Target, the NUDIX domain-containing protein from Cyanophyceae: MPKITCGVFLMTKQGIFLVLKKSKNGEYDIPKGQMEEEHNNDELKCALDELKQETGILPNEIELDEDFRYEYNDPDGTKVIFLGWLDEEREIKLSSEHKDYKWKKWNPPHNIRKGWLNSLLEELDKYLN

Starting minibinder, the first template: SEAAEYVKSARKQPQFNMAPALVIYRRRLREAGLSAKNARKKFAKLMPKMSDEELQELYREYLEYKKERRAAQ

Modelled complex:
């Protein structure tokens, strides 16, 4: 059964976005996680549950952008990323999966991590412009 | 006022600041029986033509919407 990973790219009204840093290897990341049985194949529920688990941010604290859904397919699985809006940056309550976080200024083109993350950033650049 | 400040920011940086007003715009489309698909693109074309008062009203409605969402938790 192919893996599906769901996540939220968080942007503030000040044009600042959230990146995380993985505890295990220091790679840049965003809040995301694997679809599990409890998600009942609901991509948005999965993404929001993982957001809460990894940052402490509750679903009612963000406004999802209903017009943006990013999908990245490779042999190992599929990533589905939604765009979420916060009023302003805040302190992040990290889980053990991440050792650090940073709020970065939106100033494309970005080169943060080869593969899906840079691809996502390119699609967001097109969408936001 | 807070609504007036919102309108200034939304006009200065619409790329990032239209989201509160856009939530209400989507609601209005749905209430009118219209499609909310591509609402961001539609609203981006509309917003420059709207008065400050019209945008302030969208923001005030957004603040009420947020209160309703929090109360439902």
């Amino acid at each position: 059964m192919p893996k599906i990973t769901c996540g939220v790219f968080l942007m503030t009204k000040q044009g600042i976005f959230l990146v995380l840093k993985k505890s295990k290897n220091g790679e840049y990341d965003i809040p995301k996680g694997q679809m599990e049985e409890e998600h009942n194949n609901d991509e948005l529920k999965c993404a929001l549950d993982e957001l809460k688990q990894e940052t402490g941010i509750l679903p009612n604290e963000i406004e999802l952008d209903e017009d943006f859904r990013y999908e990245y397919n490779d042999p190992d699985g599929t990533k589905v990323i939604f765009l979420g809006w916060l009023d302003e940056e805040r302190e992040i309550k990290l889980s053990s999966e991440h050792k650090d976080y940073k709020w970065k200024k939106w100033n494309p083109p970005h080169n943060i991590r080869k593969g899906w993350l840079n691809s996502l950033l390119e699609e967001l650049d097109k969408y936001l412009n | 006022s807070e609504a007036a400040e919102y309108v200034k920011s939304a006009r200065k940086q619409p790329q990032f600041n239209m989201a509160p007003a856009l939530v209400i715009y989507r609601r209005r489309l749905r209430e009118a029986g219209l499609s909310a698909k591509n609402a961001r693109k539609k609203f981006a074309k509309l917003m420059p033509k709207m008065s400050d008062e019209e945008l302030q009203e969208l923001y005030r409605e957004y603040l009420e919407y947020k209160k309703e969402r929090r109360a439902a938790q």

Structures and outcomes alike were computed, with each verdict resting on a model's assessment of the predicted interface rather than on an experiment.

## Mutant 1

With p.Phe16Leu and p.Arg30Ala, the binder was far less likely to bind, by the model. Binder Phe16 had nestled among target Met11, Lys13, Gly15, Trp85 and Trp106, while Arg30, also on helix 2, had formed a salt bridge with target Glu66. The mutant could not be placed reliably. Poorer filling of the pocket, the lost charge or both may have been responsible.

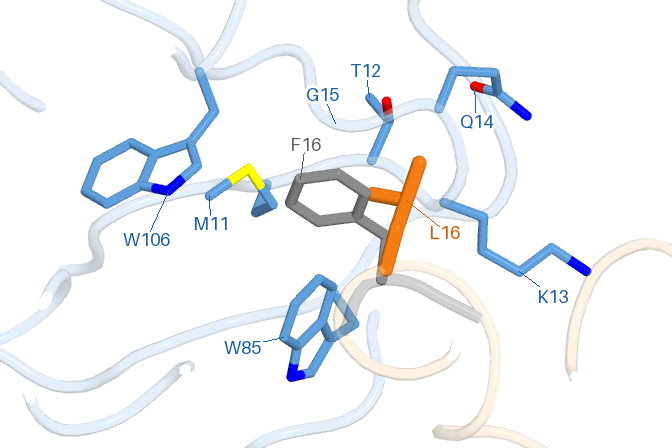
Binder p.Phe16Leu overlaid on the template's pose (old side chain gray, new orange), with target residues including Met11, Trp85 and Trp106 in blue. Throughout, dashed lines are the polar contacts of just the one model drawn; the text follows the consensus of the predictions, so the two can differ.

## Mutant 2

The pair p.Gln15Ile and p.Gln73Leu left the modelled likelihood of binding about the same, and was not kept. Like the glutamines before them, binder Ile15 rested against target Leu128 and the terminal Leu73 against target Asn60, suggesting that neither contact needed an amide. Binder Asn17 lost its hydrogen bond to the target's Lys13 backbone.

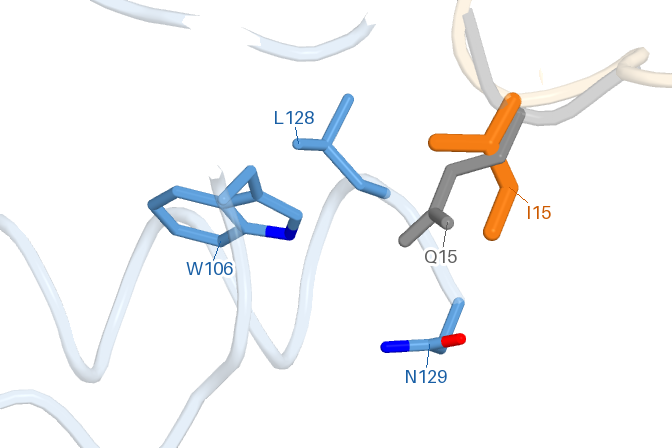
Binder p.Gln15Ile with target Trp106, Leu128 and Asn129.

## Mutant 3

Carrying p.Arg69Gln in helix 4, the binder was predicted to be about as likely to bind, so the template stayed. Arg69 had hydrogen-bonded to the backbone of target Pro59 and Ile62, touched Asn60 and paired with Glu63. Glutamine made no lasting contact. Binder Tyr62 also left target Glu63, but binder Lys66 switched its salt bridge from target Asp87 to Glu63, perhaps compensating.

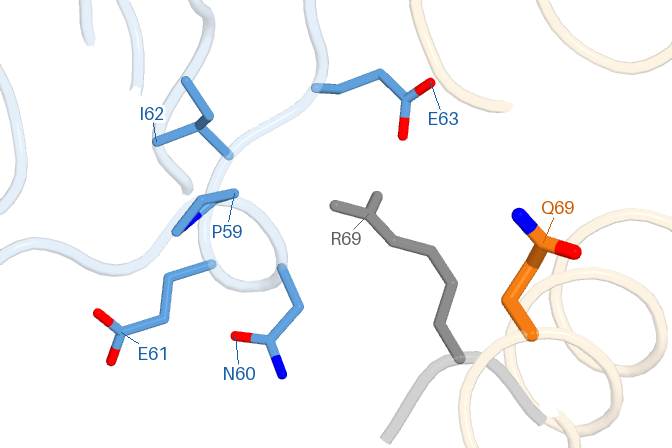
Binder p.Arg69Gln beside target Pro59 through Glu63.

## Mutant 4

Combining p.Pro20Asp, p.Tyr65His and p.Arg69Met made binding much less likely in the model, with no dependable pose. Binder Pro20 had lain against target Lys13, Tyr65 had grazed target Glu63, and Arg69 had paired with that glutamate. Since losing Arg69 had been tolerated, suspicion fell on the other mutations or the combination. An added aspartate may have suited this acidic site poorly.

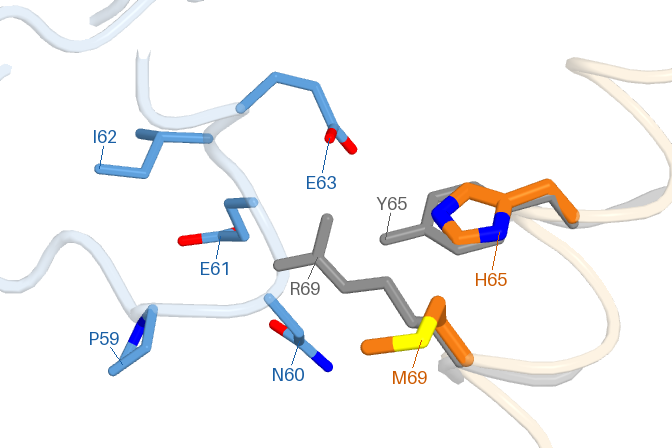
Binder p.Arg69Met and p.Tyr65His overlaid on the template's pose, near target Pro59 through Glu63.

## Mutant 5

The mutations p.Arg26Lys and p.Arg40Asn sharply lowered the predicted chance of binding and left the pose uncertain. On helix 2, binder Arg26 had bridged target Asp65 and Asp67. On helix 3, Arg40 had leaned on target Tyr127 and bonded to Asp67 through its own backbone. Lysine might span two carboxylates less well, and asparagine lacks arginine's reach, but neither effect was isolated.

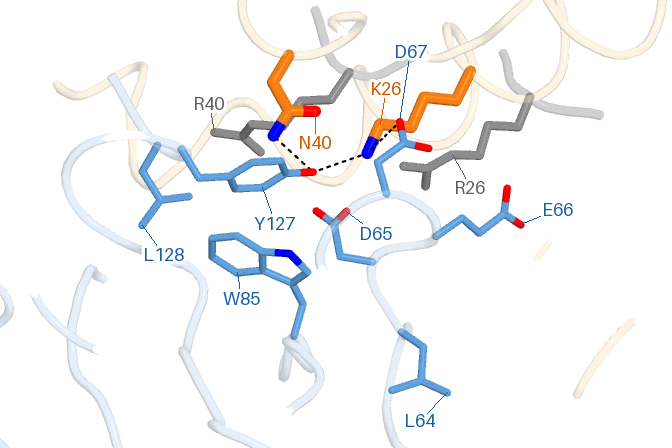
Binder p.Arg26Lys and p.Arg40Asn with target residues including Asp65, Asp67 and Tyr127.

## Mutant 6

A binder bearing p.Tyr6Ser, p.Arg40Lys and p.Tyr62Gln was far less likely to bind, according to the model, which found no convincing placement. Binder Tyr6 had made no steady contact, whereas Arg40 had met target Asp67 and Tyr127, and Tyr62 had met target Glu63. The latter two mutations were therefore the likelier causes.

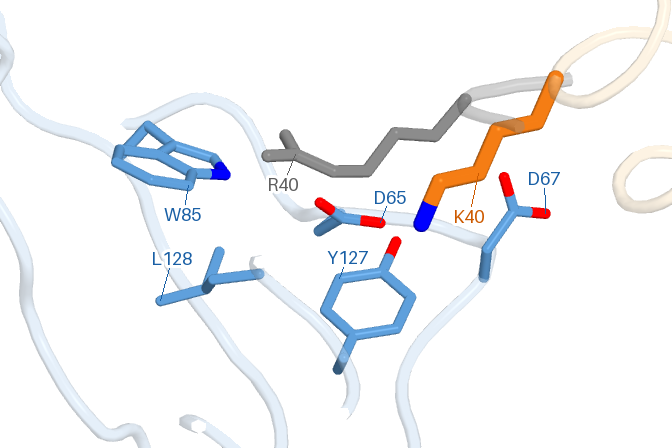
Binder p.Arg40Lys overlaid on the template's pose, near target Asp67, Tyr127 and Leu128.

## Mutant 7

On its own, p.Arg40Pro made predicted binding far less likely, and no reliable complex emerged. Proline removed the long, charged side chain that had lain against target Tyr127, a loss of arginine shared with mutants 5 and 6. It also lacks a backbone NH, which probably ruled out the hydrogen bond to target Asp67.

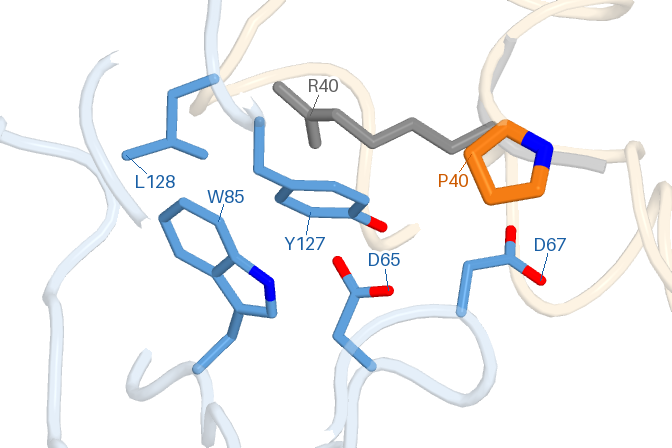
Binder p.Arg40Pro overlaid on the template's pose, near target Asp65, Asp67 and Tyr127.

## Mutant 8

After p.Gln15Pro, p.Arg30Lys and p.Lys66Arg, the model judged the binder less likely to bind and was unsure where it sat. The original residues had contacted target Leu128, Glu66 and Asp87, respectively. Both charges were preserved, so proline may have disturbed helix 2, although altered salt-bridge geometry was also possible.

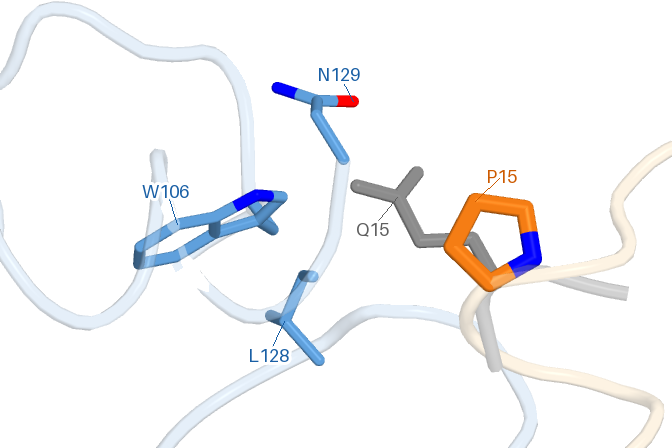
Binder p.Gln15Pro with target Trp106, Leu128 and Asn129.

## Mutant 9

Together, p.Ala36Val, p.Asn38Gly and p.Arg69Lys made binding neither more nor less likely, by the model, and were set aside. In the binder's loop, Val36 brushed target Glu66 as well as Asp67, and Gly38 kept the backbone hydrogen bond to Asp67, which needed no side chain. Lys69 reproduced arginine's contacts. Binder Tyr62 gained a hydrogen bond to target Asp87, and Tyr65 settled against target Glu63.

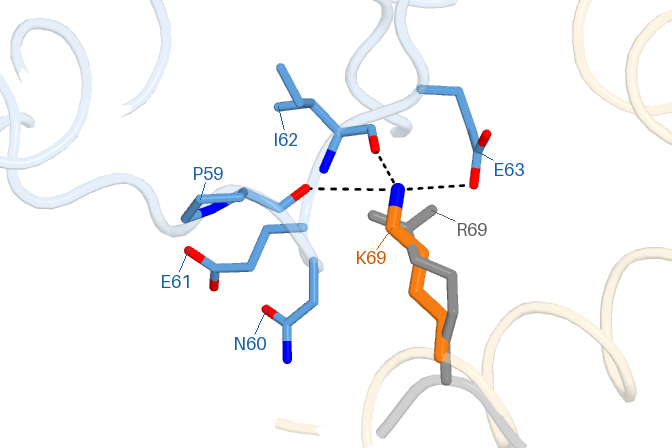
Binder p.Arg69Lys beside target Pro59 through Glu63.

## Mutant 10

With p.Asn17Leu and p.Gln56Glu, the binder was more likely to bind in the model and became the template. Leu17 still lay against target Lys13 but gave up asparagine's hydrogen bond, while binder position 56 made no steady contact before or after. New hydrogen bonds joined binder Arg40 to the target's Leu128 backbone, Tyr65 to target Glu63, and Tyr62, which left Glu63, to target Asp87. The benefit may thus have been indirect, and neither mutation could be credited alone.

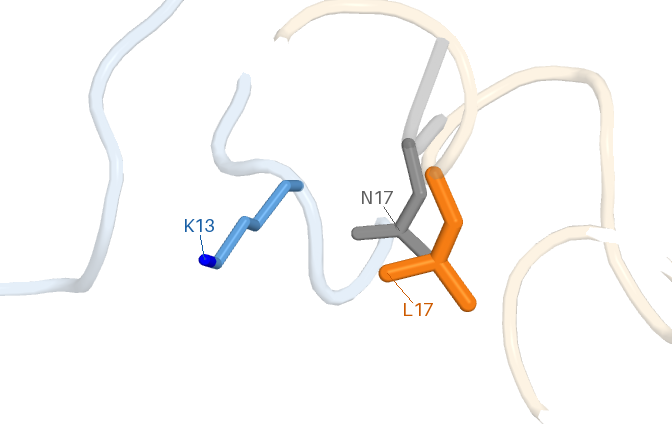
Binder p.Asn17Leu beside target Lys13.

## Mutant 11

Introducing p.Phe16Tyr, p.Leu17Val and p.Ala19Gly into helix 2 left the binder much less likely to bind, by the model, and without a trustworthy pose. Tyrosine added a hydroxyl where Phe16 had filled a largely nonpolar pocket, valine replaced the leucine on target Lys13, and glycine removed the methyl against target Trp85. Any of these could have spoiled the fit.

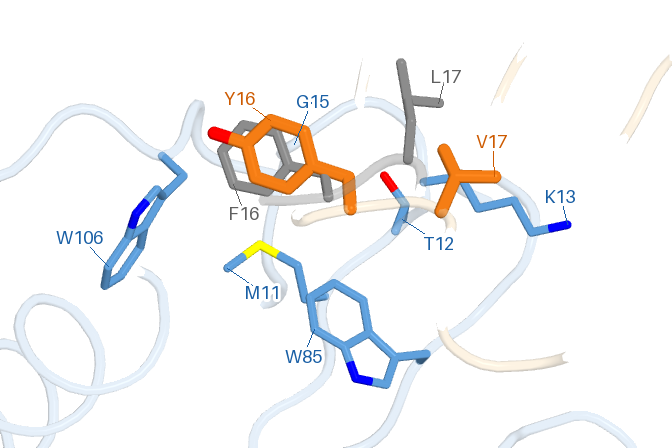
Binder p.Phe16Tyr and p.Leu17Val with target residues including Lys13, Trp85 and Trp106.

## Mutant 12

For p.Asn38Ser, p.Arg40Lys and p.Arg69Lys, the predicted likelihood of binding fell steeply and the placement became unreliable. Binder Asn38 had bonded to target Asp67 through its backbone, and mutant 9 had tolerated both glycine there and Lys69. That pointed, without proof, to position 40, where lysine may not have matched arginine's packing against target Tyr127 and Leu128 or its hydrogen bond to the latter.

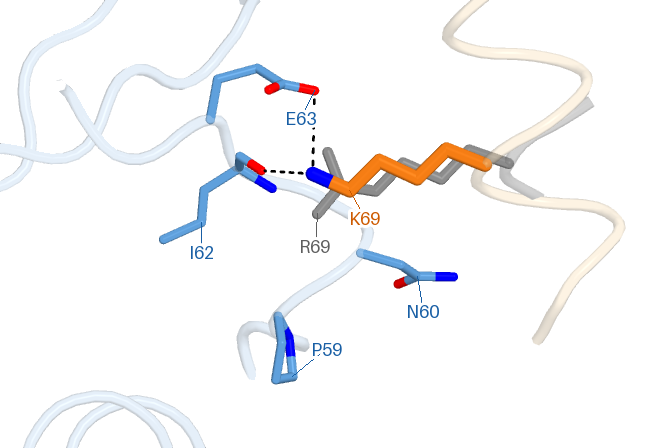
Binder p.Arg69Lys with target Pro59, Asn60, Ile62 and Glu63.

## Mutant 13

The set p.Gln13Asn, p.Ala36Val and p.Ala39Ser made binding more likely, by the model, and all three entered the template. On helix 3, binder Ser39 kept alanine's backbone hydrogen bond to target Asp67 and added one from its hydroxyl. This was the most plausible source of the gain, though not an isolated one, since binder position 13 still lacked steady contact and Val36 only skimmed target Glu66 and Asp67.

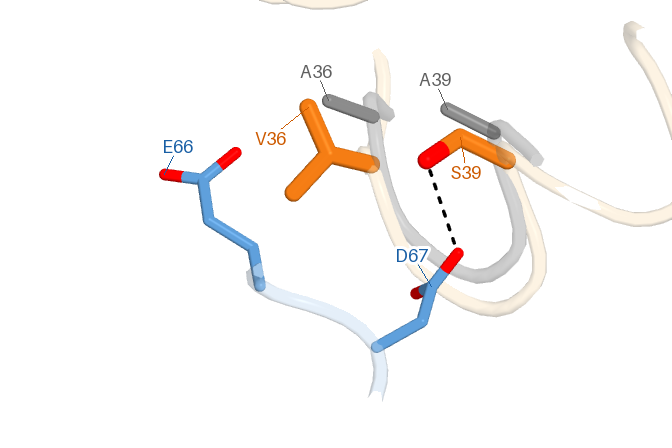
Binder p.Ala39Ser and p.Ala36Val beside target Glu66 and Asp67.

## Mutant 14

Given p.Gln15Arg, p.Arg30Glu and p.Arg40Lys, the model found the binder far less likely to bind and could not settle on a pose. Binder Gln15 and Arg40 had both hydrogen-bonded to the target's Leu128 backbone, and Arg30 had paired with target Glu66. Repulsion at position 30 was a reasonable explanation, but the other mutations may have contributed.

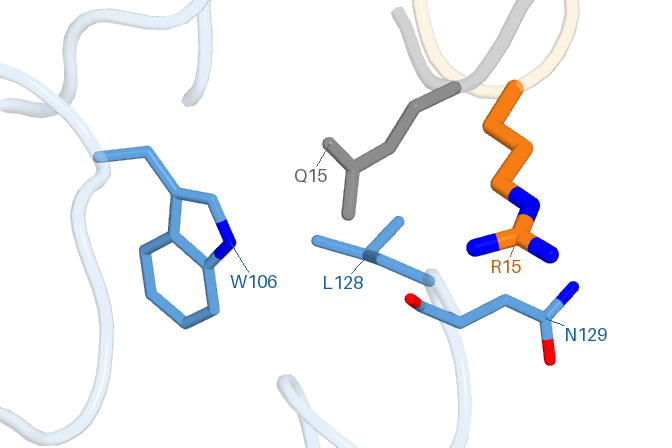
Binder p.Gln15Arg overlaid on the template's pose, near target Trp106, Leu128 and Asn129.

## Mutant 15

The single mutation p.Arg30Asp made modelled binding much less likely, with no credible placement. A short acid replaced the arginine that had formed a salt bridge with target Glu66. Every mutant that changed this position had fared worse, even the one with lysine, so arginine's reach and shape may have mattered along with its charge.

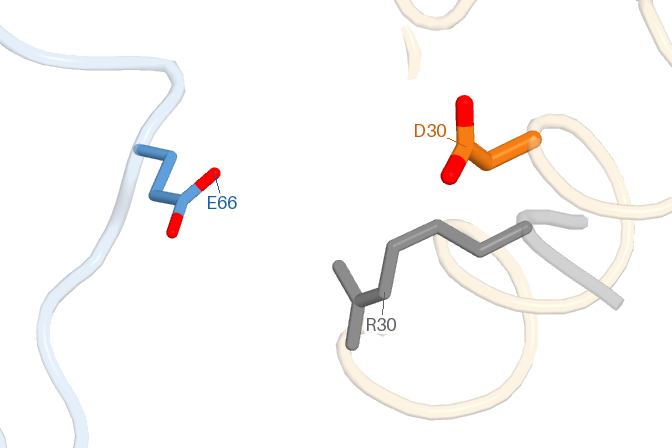
Binder p.Arg30Asp beside target Glu66.

## Mutant 16

With p.Leu17Gly alone, the binder became far more likely to bind, by the model, and this mutant took over as the template. Glycine only grazed target Lys13, where leucine had pressed against it, and binder Gln73 gained a hydrogen bond to target Asn60. These contacts did not explain so large a gain. Removing the side chain may have let helix 2 seat more comfortably.

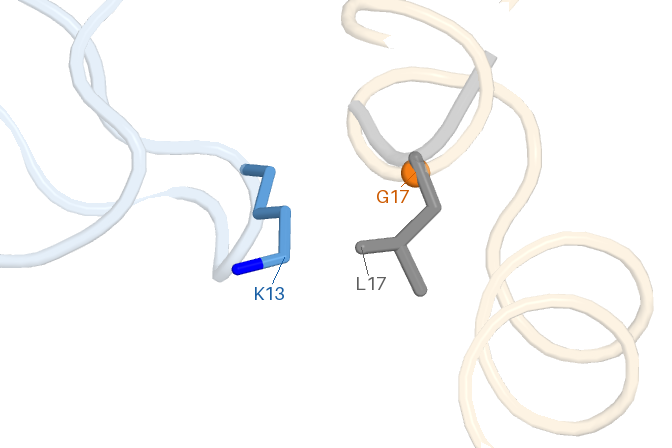
Binder p.Leu17Gly beside target Lys13.

## Mutant 17

Adding p.Asn13Leu and p.Tyr65Arg raised the predicted likelihood of binding, and both were kept. On helix 4, binder Arg65 replaced tyrosine's hydrogen bond and packing at target Glu63 with a salt bridge, a natural match for that acid. Leu13 lightly touched target Gln14, where asparagine had made no steady contact. Binder Tyr6, Phe16 and Arg26 gained packing against target Lys13, Gln14 and Glu66, respectively, while Gln73 lost its hydrogen bond to target Asn60. The two mutations' contributions were not separated.

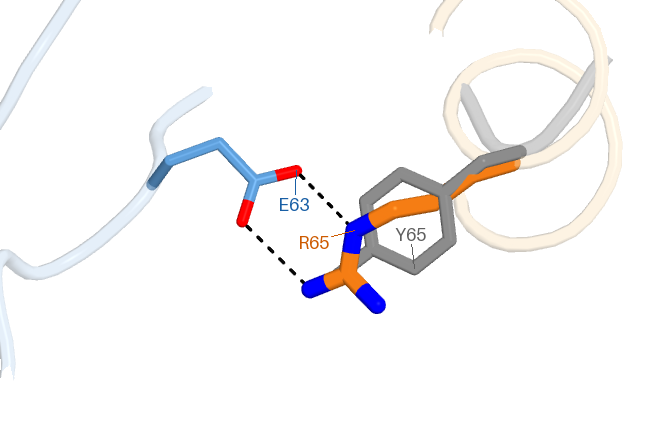
Binder p.Tyr65Arg beside target Glu63.

## What the predictions favored

Mutant 17 was the best design, and by the model far more likely to bind than the start: SEAAEYVKSARKLPQFGMAPALVIYRRRLREAGLSVKNSRKKFAKLMPKMSDEELEELYREYLERKKERRAAQ

Relative to the starting binder, it carried p.Gln13Leu, p.Asn17Gly, p.Ala36Val, p.Ala39Ser, p.Gln56Glu and p.Tyr65Arg.

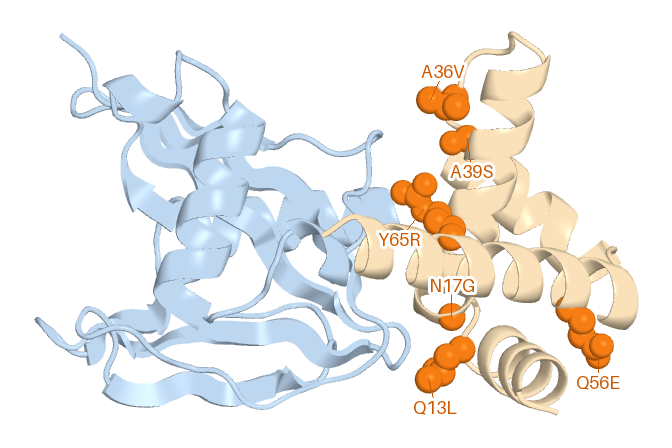
The whole final complex, with the target pale blue, the binder pale orange and side chains that differ from the start as orange spheres.

The confidently predicted final interface combined a nonpolar anchor with positive charges facing the target's acids. Binder Phe16 sat among target Met11, Trp85 and Trp106, flanked by binder Ala19 and Pro20, although none of these was mutated alone. Binder Arg26 paired with target Asp65 and Asp67, Arg30 with target Glu66, and Arg65 with target Glu63, while Arg40 lay against target Tyr127 and Leu128. The predictions also favored glycine at binder position 17 and, less certainly, a small hydrogen-bond donor at 39. Positions 15, 38, 69 and 73 accepted some substitutions.

The clearest things to avoid were an acid at binder position 30 and proline at 40. Combined mutations also argued against altering Phe16, and against assuming that lysine could stand in for arginine at 26, 30 or 40.